Our target is a gluconokinase from a monocot plant (Liliopsida), possibly just one domain of it: MAGSDLLRPDPATGLAIVIMGVSGCGKSTVAAMLADALGCGFVEADDYHSHANKGRGEDFAVSCSALRLKYREVLRQGDISYKPGSYETCRVKFVCLEASAEVIAGRVERRAAEGGHFMPASLVRSQLDLLEIDAAEGITVVDATVPAHAIVQATVAQFRDELASMAC

Our starting binder is a nanobody, numbered straight along its chain: QVQLQESGGGLVQPGGSLRLSCTASESIFNLYEMGWYRQISGKERELVARIRIKSDSIDYSDSVKGRFTITRDNTKNTVYLQMNSLKRGDTAVYYCNAVVRDNNKLENIWGQGTQVTVSS

The predicted pose of the binder on its target:
């Protein structure tokens, strides 16, 4: 336990905190609120590598499905010092929002009824089937039905010592 | 701490069937996933089948799809692997796996393994 506290990323380099999970679990909402709370940028998945490669010393909040280890490894390589398997010291951190198929389907239904993005039930199931987390990664898995502000507060508290924006 | 209790391995002829069972000792609030892995002699441990507790999502390795079925008894934290149409290539030690949440962190728990031998 105590030994892991000695291998934290350098706060001066900033973190990318990736809110991950299946579509419809609330990733973009939580990530956008996290960015607001930290006063940092919000990034959708496809743009992350471009921002990281510019050598910024700032934190990011990222929304990305990141359902498989291979996709998460692509994101981790945004930290130029990352070596595969060195999850604890990587500047790219993950928080997974988990929900049952029933919860996801209900959220998708409400969004479609309100004129929002439609996603068929078969796509929900296929994404849930793809979601794979290796316990060695140390990814925090959070119930997506917890209010988004509480998820954000817990995430800030979890990474406080490593966040460049918390140099206040 | 989750402890796993396995049963059901043995010797069977090609084309035969076996049913493995595994019971986890912890409440389902603590379980994230249960499943089966196998280790064929001389090879790395590989996924056979798994089920995510919260979503009931199921994943099978390609080599067993259509022949093996994983099921879960929701009331007893027990997972079963029905193995039909067994082939000599299915000979392995089969390990029960549970993934548990401990302070929102995922942790693997492994059973001791049970030998399945497919031989004529």
């Amino acid at each position: 336990m105590a030994g892991s506290d000695l291998l934290r990323p350098d706060p001066a380099t900033g973190l990318a905190i990736v809110i991950m999970g299946v579509s419809g679990c609330g990733k973009s909402t939580v990530a956008a609120m996290l960015a607001d709370a930290l006063g940092c940028g919000f990034v959708e998945a496809d743009d992350y590598h471009s921002h990281a490669n510019k050598g910024r010393g700032e934190d990011f909040a990222v929304s990305c499905s990141a359902l498989r280890l291979k996709y998460r490894e692509v994101l981790r390589q945004g930290d130029i010092s990352y070596k595969p398997g060195s999850y604890e010291t990587c500047r790219v951190k993950f928080v997974c929002l988990e929900a049952s198929a029933e919860v996801i389907a209900g959220r998708v239904e409400r969004r479609a009824a309100e004129g929002g993005h439609f996603m068929p039930a078969s796509l929900v199931r296929s994404q849930l089937d793809l979601l794979e987390i290796d316990a060695a990664e140390g990814i925090t898995v959070v119930d997506a039905t917890v209010p988004a502000h509480a998820i954000v507060q817990a995430t800030v508290a979890q990474f406080r010592d490593e966040l460049a924006s918390m140099a206040c | 701490q989750v402890q796993l209790q396995e049963s059901g391995g043995g010797l069977v002829q090609p084309g035969g069937s076996l049913r493995l069972s595994c019971t986890a000792s912890e409440s389902i609030f603590n379980l994230y996933e249960m499943g089966w892995y196998r280790q064929i002699s001389g090879k790395e441990r590989e996924l056979v089948a798994r089920i995510r507790i919260k979503s009931d999502s199921i994943d099978y390795s390609d080599s067993v799809k259509g022949r093996f079925t994983i099921t879960r008894d929701n009331t007893k934290n027990t997972v079963y692997l029905q193995m039909n149409s067994l082939k000599r290539g299915d000979t392995a030690v089969y390990y029960c796996n549970a993934v548990v949440r401990d302070n929102n962190k995922l942790e693997n728990i492994w059973g001791q393994g049970t030998q399945v031998t497919v031989s004529s």

Every structure and binding effect we discuss is computed rather than measured.

## Mutant 1: positions 56 and 105

We begin with two replacements in the binder, Asp56 to Met and Lys105 to Arg. This mutant is predicted to bind more weakly than the parent sequence, meaning our best design so far. In the parent, Asp56 in CDR2 only grazes the target's Arg125, while Lys105 in CDR3 rests against the target's Gly138. The mutant has no reliable placement, so we cannot tell which change is responsible. We keep neither.

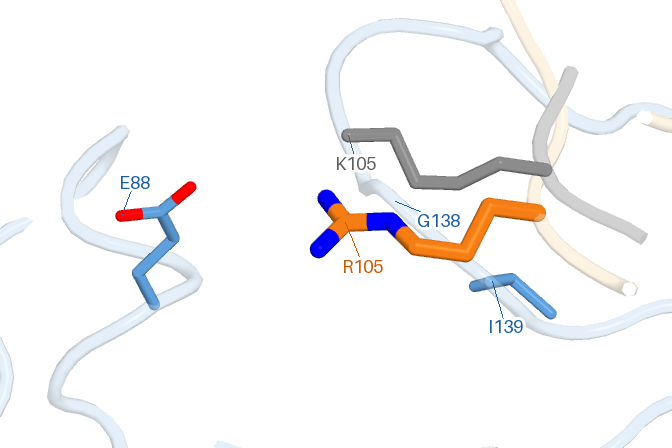
Lys105 to Arg, with the old side chain in gray, the new one in orange, and target residues Glu88, Gly138 and Ile139 in blue. Dashes in these pictures mark polar contacts in a single prediction; the text counts only contacts that most of the models share.

## Mutant 2: position 104

For Asn104 to Tyr, in CDR3, the prediction is a gain in binding. The asparagine touches the target's Thr140 and makes a backbone-to-backbone hydrogen bond with its Val141. Tyrosine keeps both contacts and also reaches target residues Val142, on the same strand, and Ala154 and Gln158, on a helix. Next door, the binder's Lys105 gains a hydrogen bond to Thr140. The large ring probably helps by covering surface that asparagine cannot reach. We carry Tyr104 forward.

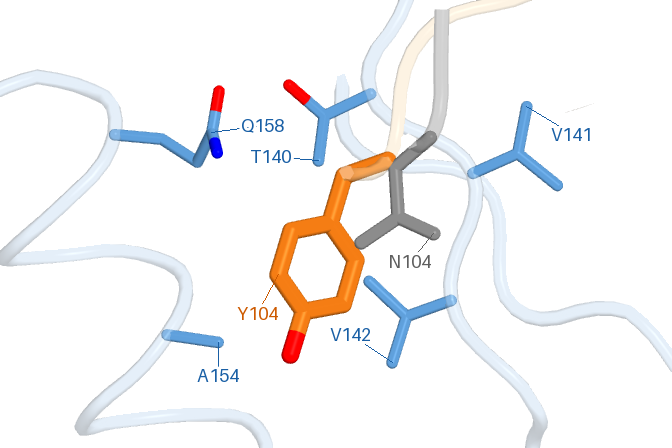
Asn104 to Tyr, with target residues Thr140, Val141, Val142, Ala154 and Gln158.

## Mutant 3: position 100

With Val100 to Gln introduced in CDR3, the predicted affinity rises. Neither side chain has a lasting contact with the target. Elsewhere, the binder's Tyr32 picks up the target's Val141, but Tyr104 loses the target's Val142 and Gln158, and Lys105 loses its new hydrogen bond. These contacts don't explain the gain, though the loop may be settling differently. Gln100 joins the parent sequence.

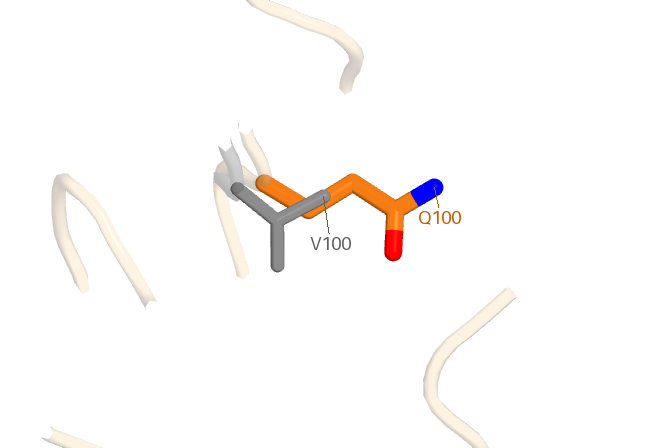
Val100 to Gln, with no target residue near enough to draw.

## Mutant 4: position 32

In the calculation, Tyr32 to Gly appears to compromise binding severely. This CDR1 tyrosine lies against the target's Glu98, Ile133 and Val141, and without it no convincing complex emerges. Glycine has no side chain to cover that patch, and it may loosen the loop as well. Tyrosine stays.

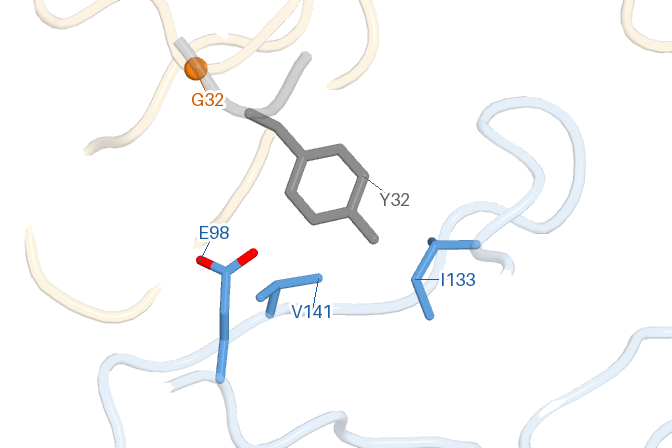
Tyr32 to Gly, with target residues Glu98, Ile133 and Val141.

## Mutant 5: position 106

Between the parent sequence and the Leu106 to Met mutant, the better predicted binder is the parent, by a wide margin. Leu106, in CDR3, sits on a hydrophobic patch formed by the target's Ile133, Ala135 and Val141. Methionine is also hydrophobic, yet the mutant cannot be placed with confidence. Perhaps its longer, more flexible chain fits less snugly. We keep leucine.

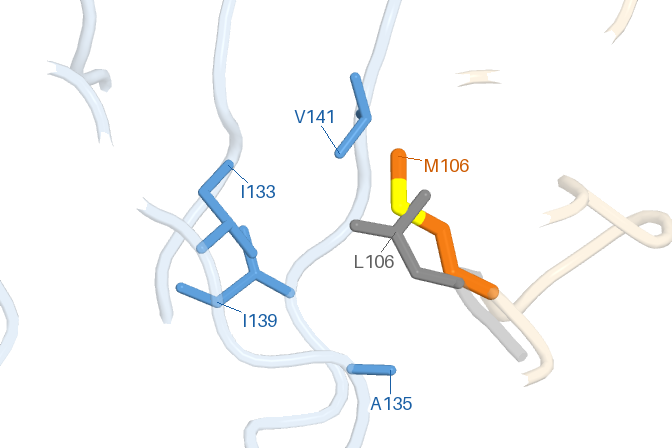
Leu106 to Met, laid onto the parent's pose, with target residues Ile133, Ala135 and Val141.

## Mutant 6: position 50

Arg50 to Tyr, in the binder's CDR2, greatly weakens predicted binding and leaves the binding mode uncertain. Arg50 forms a salt bridge with the target's Glu132 in the starting design, but only brushes it in the current parent. So light a contact hardly explains the loss, although a positive charge near that glutamate may still matter. Arg50 stays.

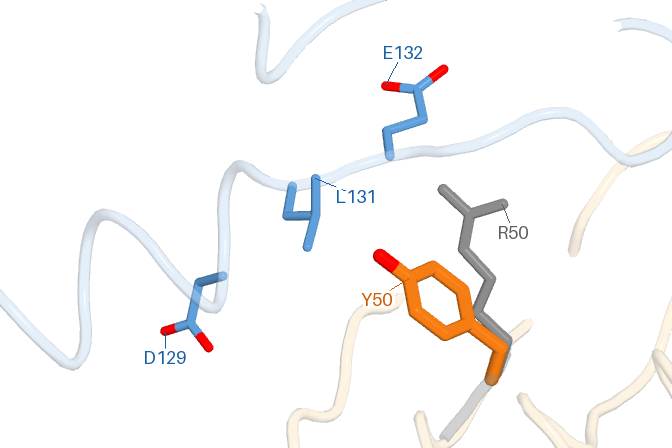
Arg50 to Tyr, overlaid on the parent's pose, with target residues Asp129, Leu131 and Glu132.

## Mutant 7: position 32

Next we evaluate Tyr32 to Asn, and this binder is expected to bind far more weakly than the parent sequence. The ring's contacts with the target's Glu98, Ile133 and Val141 give way to no dependable arrangement. A small polar amide is presumably a poor partner for isoleucine and valine. The replacement is dropped.

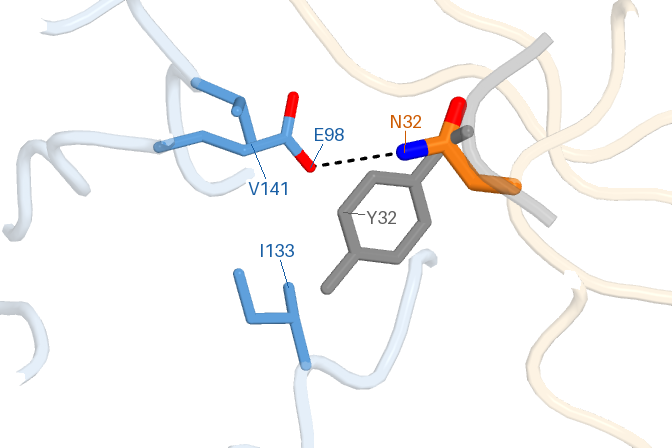
Tyr32 to Asn, beside the target's Glu98, Ile133 and Val141.

## Mutant 8: positions 101 and 106

The computed verdict on Arg101 to Met together with Leu106 to Met is a large loss. In the parent's CDR3, Arg101 forms a salt bridge with the target's Glu98, which uncharged methionine cannot do, and Leu106 covers its hydrophobic patch. The mutant has no trustworthy pose. Since Leu106 to Met is already very costly alone, we cannot say what losing the arginine adds. Neither is kept.

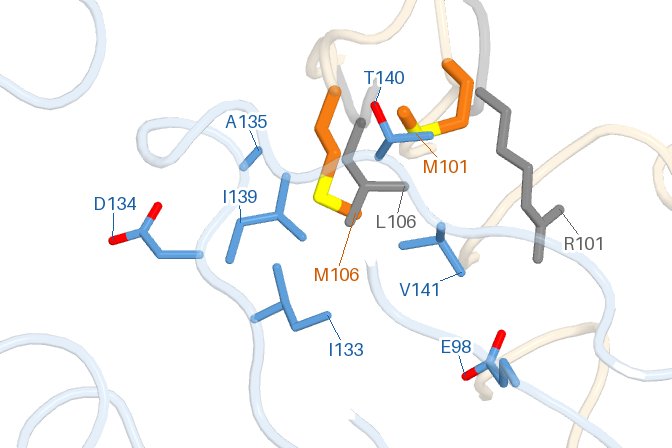
Arg101 to Met and Leu106 to Met, with target residues including Glu98, Ile133, Ala135 and Val141.

## Mutant 9: position 52

With Arg52 to Asp in CDR2, the modelled affinity falls sharply. Arginine donates hydrogen bonds to the target's backbone at Leu128 and Leu131, whereas the mutant finds no clear position. Aspartate is shorter, cannot donate those bonds, and brings negative charge toward an acidic stretch of the target. Any of these could contribute, and we retain Arg52.

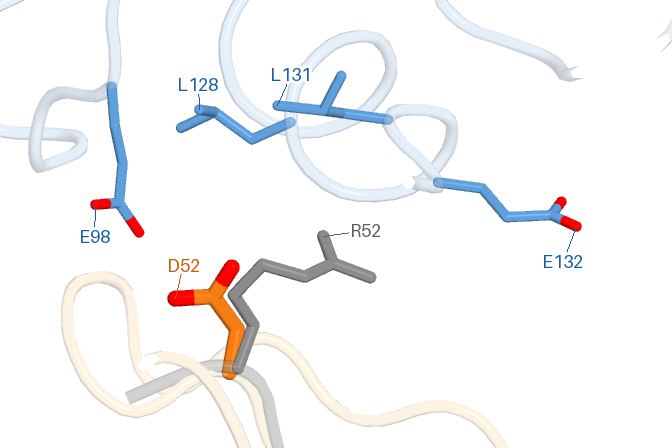
Arg52 to Asp, placed on the parent's pose, with target residues Glu98, Leu128, Leu131 and Glu132.

## Mutant 10: position 106

By the prediction, Leu106 to Arg seems to damage binding badly. Leucine's packing on the target's Ile133, Ala135 and Val141 has no reliable counterpart in the mutant. Burying a long, charged side chain against nonpolar residues is likely to be expensive. The parent sequence stands.

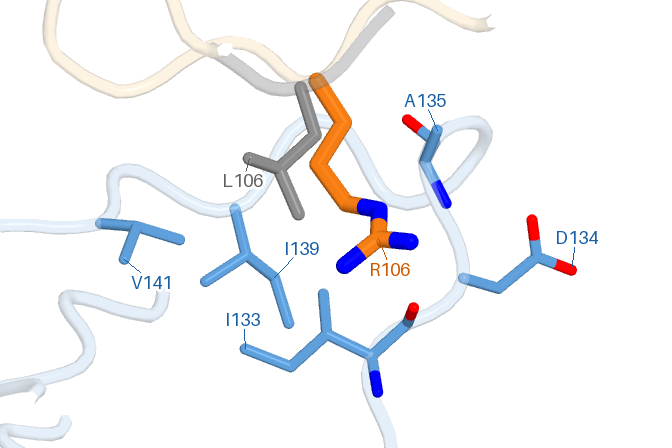
Leu106 to Arg, laid onto the parent's pose, near the target's Ile133, Asp134, Ala135 and Val141.

## Mutant 11: positions 54 and 57

Now compare the parent sequence with a CDR2 mutant carrying Lys54 to Leu and Ser57 to Asp. The parent is by far the better predicted binder. Its Lys54 lies along target residues Glu98, Ala99 and Ser100 and forms a salt bridge with Asp143. Its Ser57 hydrogen-bonds to the target's Arg125, Asp129 and Leu128 backbone. The mutant's placement is unresolved. Leucine forfeits the salt bridge and aspartate may repel Asp129, but we cannot separate the effects. Both are discarded.

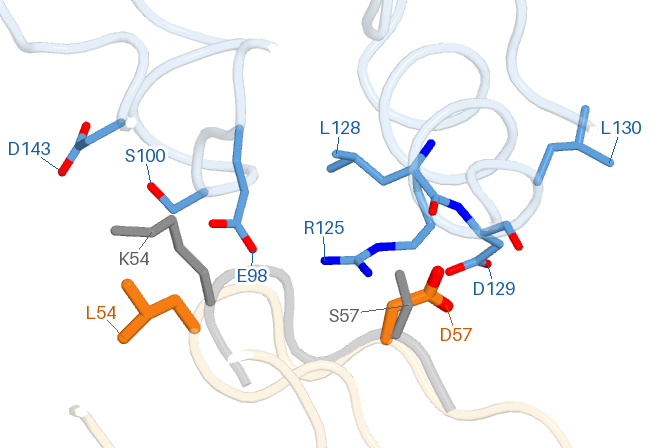
Lys54 to Leu and Ser57 to Asp, overlaid on the parent's pose, with target residues including Glu98, Arg125, Asp129 and Asp143.

## Mutant 12: position 106

Leu106 to Ile in the binder weakens computed binding drastically, leaving no credible complex. Isoleucine matches leucine in size but branches closer to the backbone. That suggests shape matters against the target's Ile133, Ala135 and Val141, or within the loop itself, which would also fit the methionine and arginine results. Leucine remains.

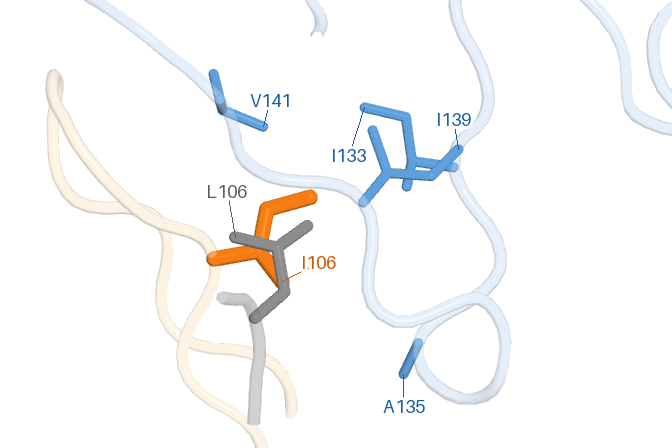
Leu106 to Ile, with target residues Ile133, Ala135, Ile139 and Val141.

## Mutant 13: positions 32 and 107

Here we evaluate Tyr32 to Phe together with Glu107 to Arg. This binder is predicted to bind more strongly than the parent sequence. Phenylalanine keeps the contacts with the target's Glu98, Ile133 and Val141, so they don't require the hydroxyl. Position 107, in CDR3, just skims the target's Ala135 before and after, while the binder's Tyr104 gains packing on the target's Val142 and Ala154. A less polar ring might help, as might more positive charge near an acidic surface, but neither is tested alone. Both go forward.

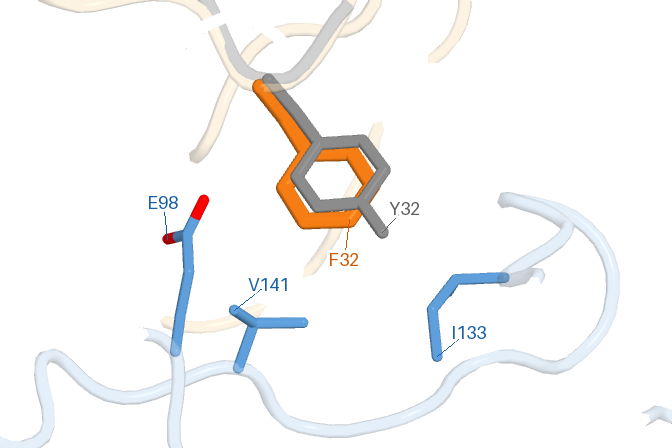
Tyr32 to Phe, with target residues Glu98, Ile133 and Val141.

## Mutant 14: position 104

The prediction for Tyr104 to Phe is a loss of binding. The backbone hydrogen bond to the target's Val141 survives, but packing on its Thr140, Val142, Ala154 and Gln158 disappears, even as the binder's Lys105 gains contact with the target's Gly138. The hydroxyl may help seat this ring, although we see no specific hydrogen bond from it. We keep Tyr104.

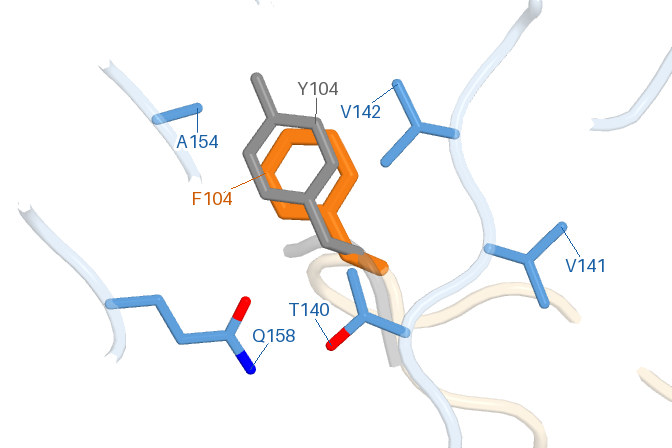
Tyr104 to Phe, beside the target's Thr140, Val141, Val142, Ala154 and Gln158.

## Mutant 15: position 107

With Arg107 to Asn introduced, the expected affinity holds about steady. Both side chains make only glancing contact with the target's Ala135, and the binder's Leu106 loses touch with the target's Ile133 at no evident cost. So a positive charge at 107 seems unnecessary. With no gain, Arg107 stays.

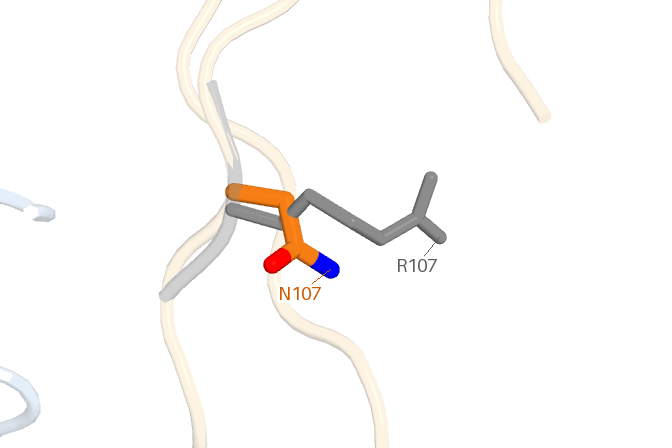
Arg107 to Asn, with no target residue close enough to show.

## Mutant 16: position 32

As modelled, Phe32 to Asn appears to undermine binding heavily. Phenylalanine covers the target's Glu98, Ile133 and Val141, while the asparagine mutant has no well-defined pose. This echoes the earlier glycine and asparagine mutants, and suggests that the patch needs a bulky ring. Phe32 is retained.

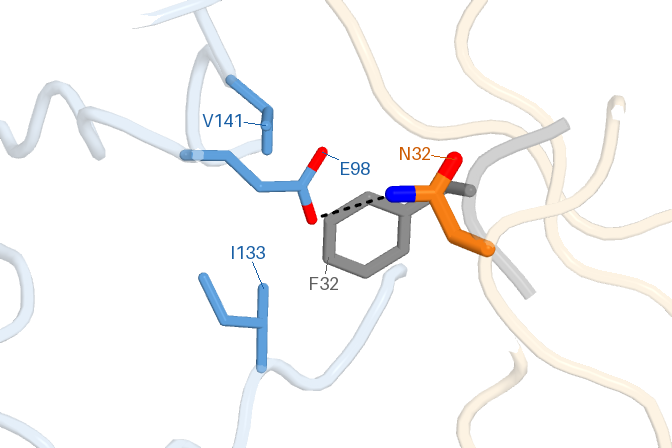
Phe32 to Asn, with target residues Glu98, Ile133 and Val141.

## Mutant 17: positions 32 and 108

Set the parent sequence beside a mutant with Phe32 to Tyr and Asn108 to Asp, and the parent is much the better predicted binder. Tyrosine keeps the target's Glu98 and Val141 but loses Ile133. In CDR3, Asn108 scarcely meets the target's Ala135, whereas aspartate puts a negative charge near the target's Asp134. The binder's Tyr104 also loses some packing, though its Arg50 and Lys105 gain contacts. Since Tyr32 is tolerated in earlier parents, charge repulsion is a plausible cause, but this pair cannot establish it. Neither is kept.

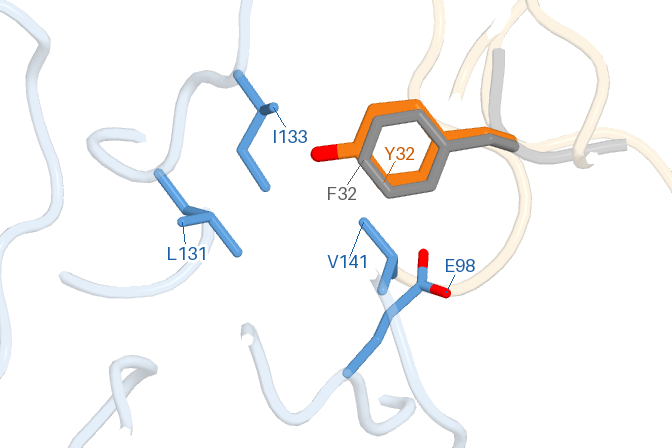
Phe32 to Tyr, with target residues Glu98, Leu131, Ile133 and Val141.

## What the target wants

Our best design combines Tyr32 to Phe, Val100 to Gln, Asn104 to Tyr and Glu107 to Arg. It has a confidently modelled interface and is predicted to bind far better than the starting nanobody.

Here is its sequence: QVQLQESGGGLVQPGGSLRLSCTASESIFNLFEMGWYRQISGKERELVARIRIKSDSIDYSDSVKGRFTITRDNTKNTVYLQMNSLKRGDTAVYYCNAVQRDNYKLRNIWGQGTQVTVSS

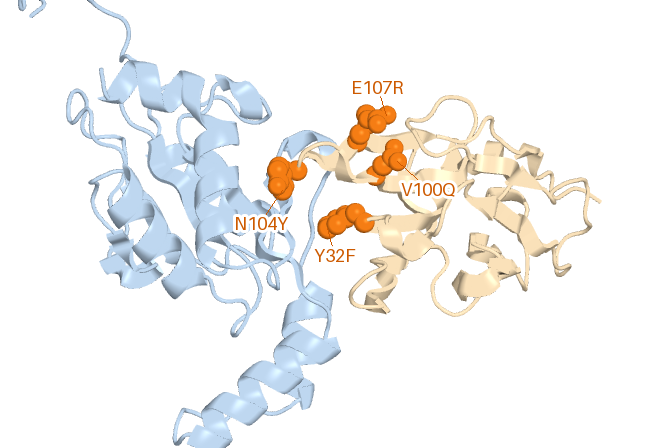
The whole final complex, with the target in pale blue, the binder in pale orange, and side chains that differ from the start as orange spheres.

The predictions favor a binder that fits closely around the target's Val141. That means an aromatic ring at binder position 32, leucine specifically at 106, and tyrosine at 104, pairing its backbone with the target's strand while its ring reaches the neighboring helix.

Around that center, they favor keeping the binder's polar partners: Arg52 for the target's backbone, Lys54 and Arg101 for its acidic Glu98 and Asp143 region, and Ser55 and Ser57 for the helix bearing its Arg125. Of these, only Arg52 is tested alone. Arg50 and Gln100 are also preferred despite little or no direct contact, while position 107 looks tolerant.

Finally, the predictions argue against small residues at 32, against even conservative replacements at 106, and against removing the hydroxyl at 104. More tentatively, they suggest avoiding new negative charge opposite the target's Asp129, Glu132 and Asp134.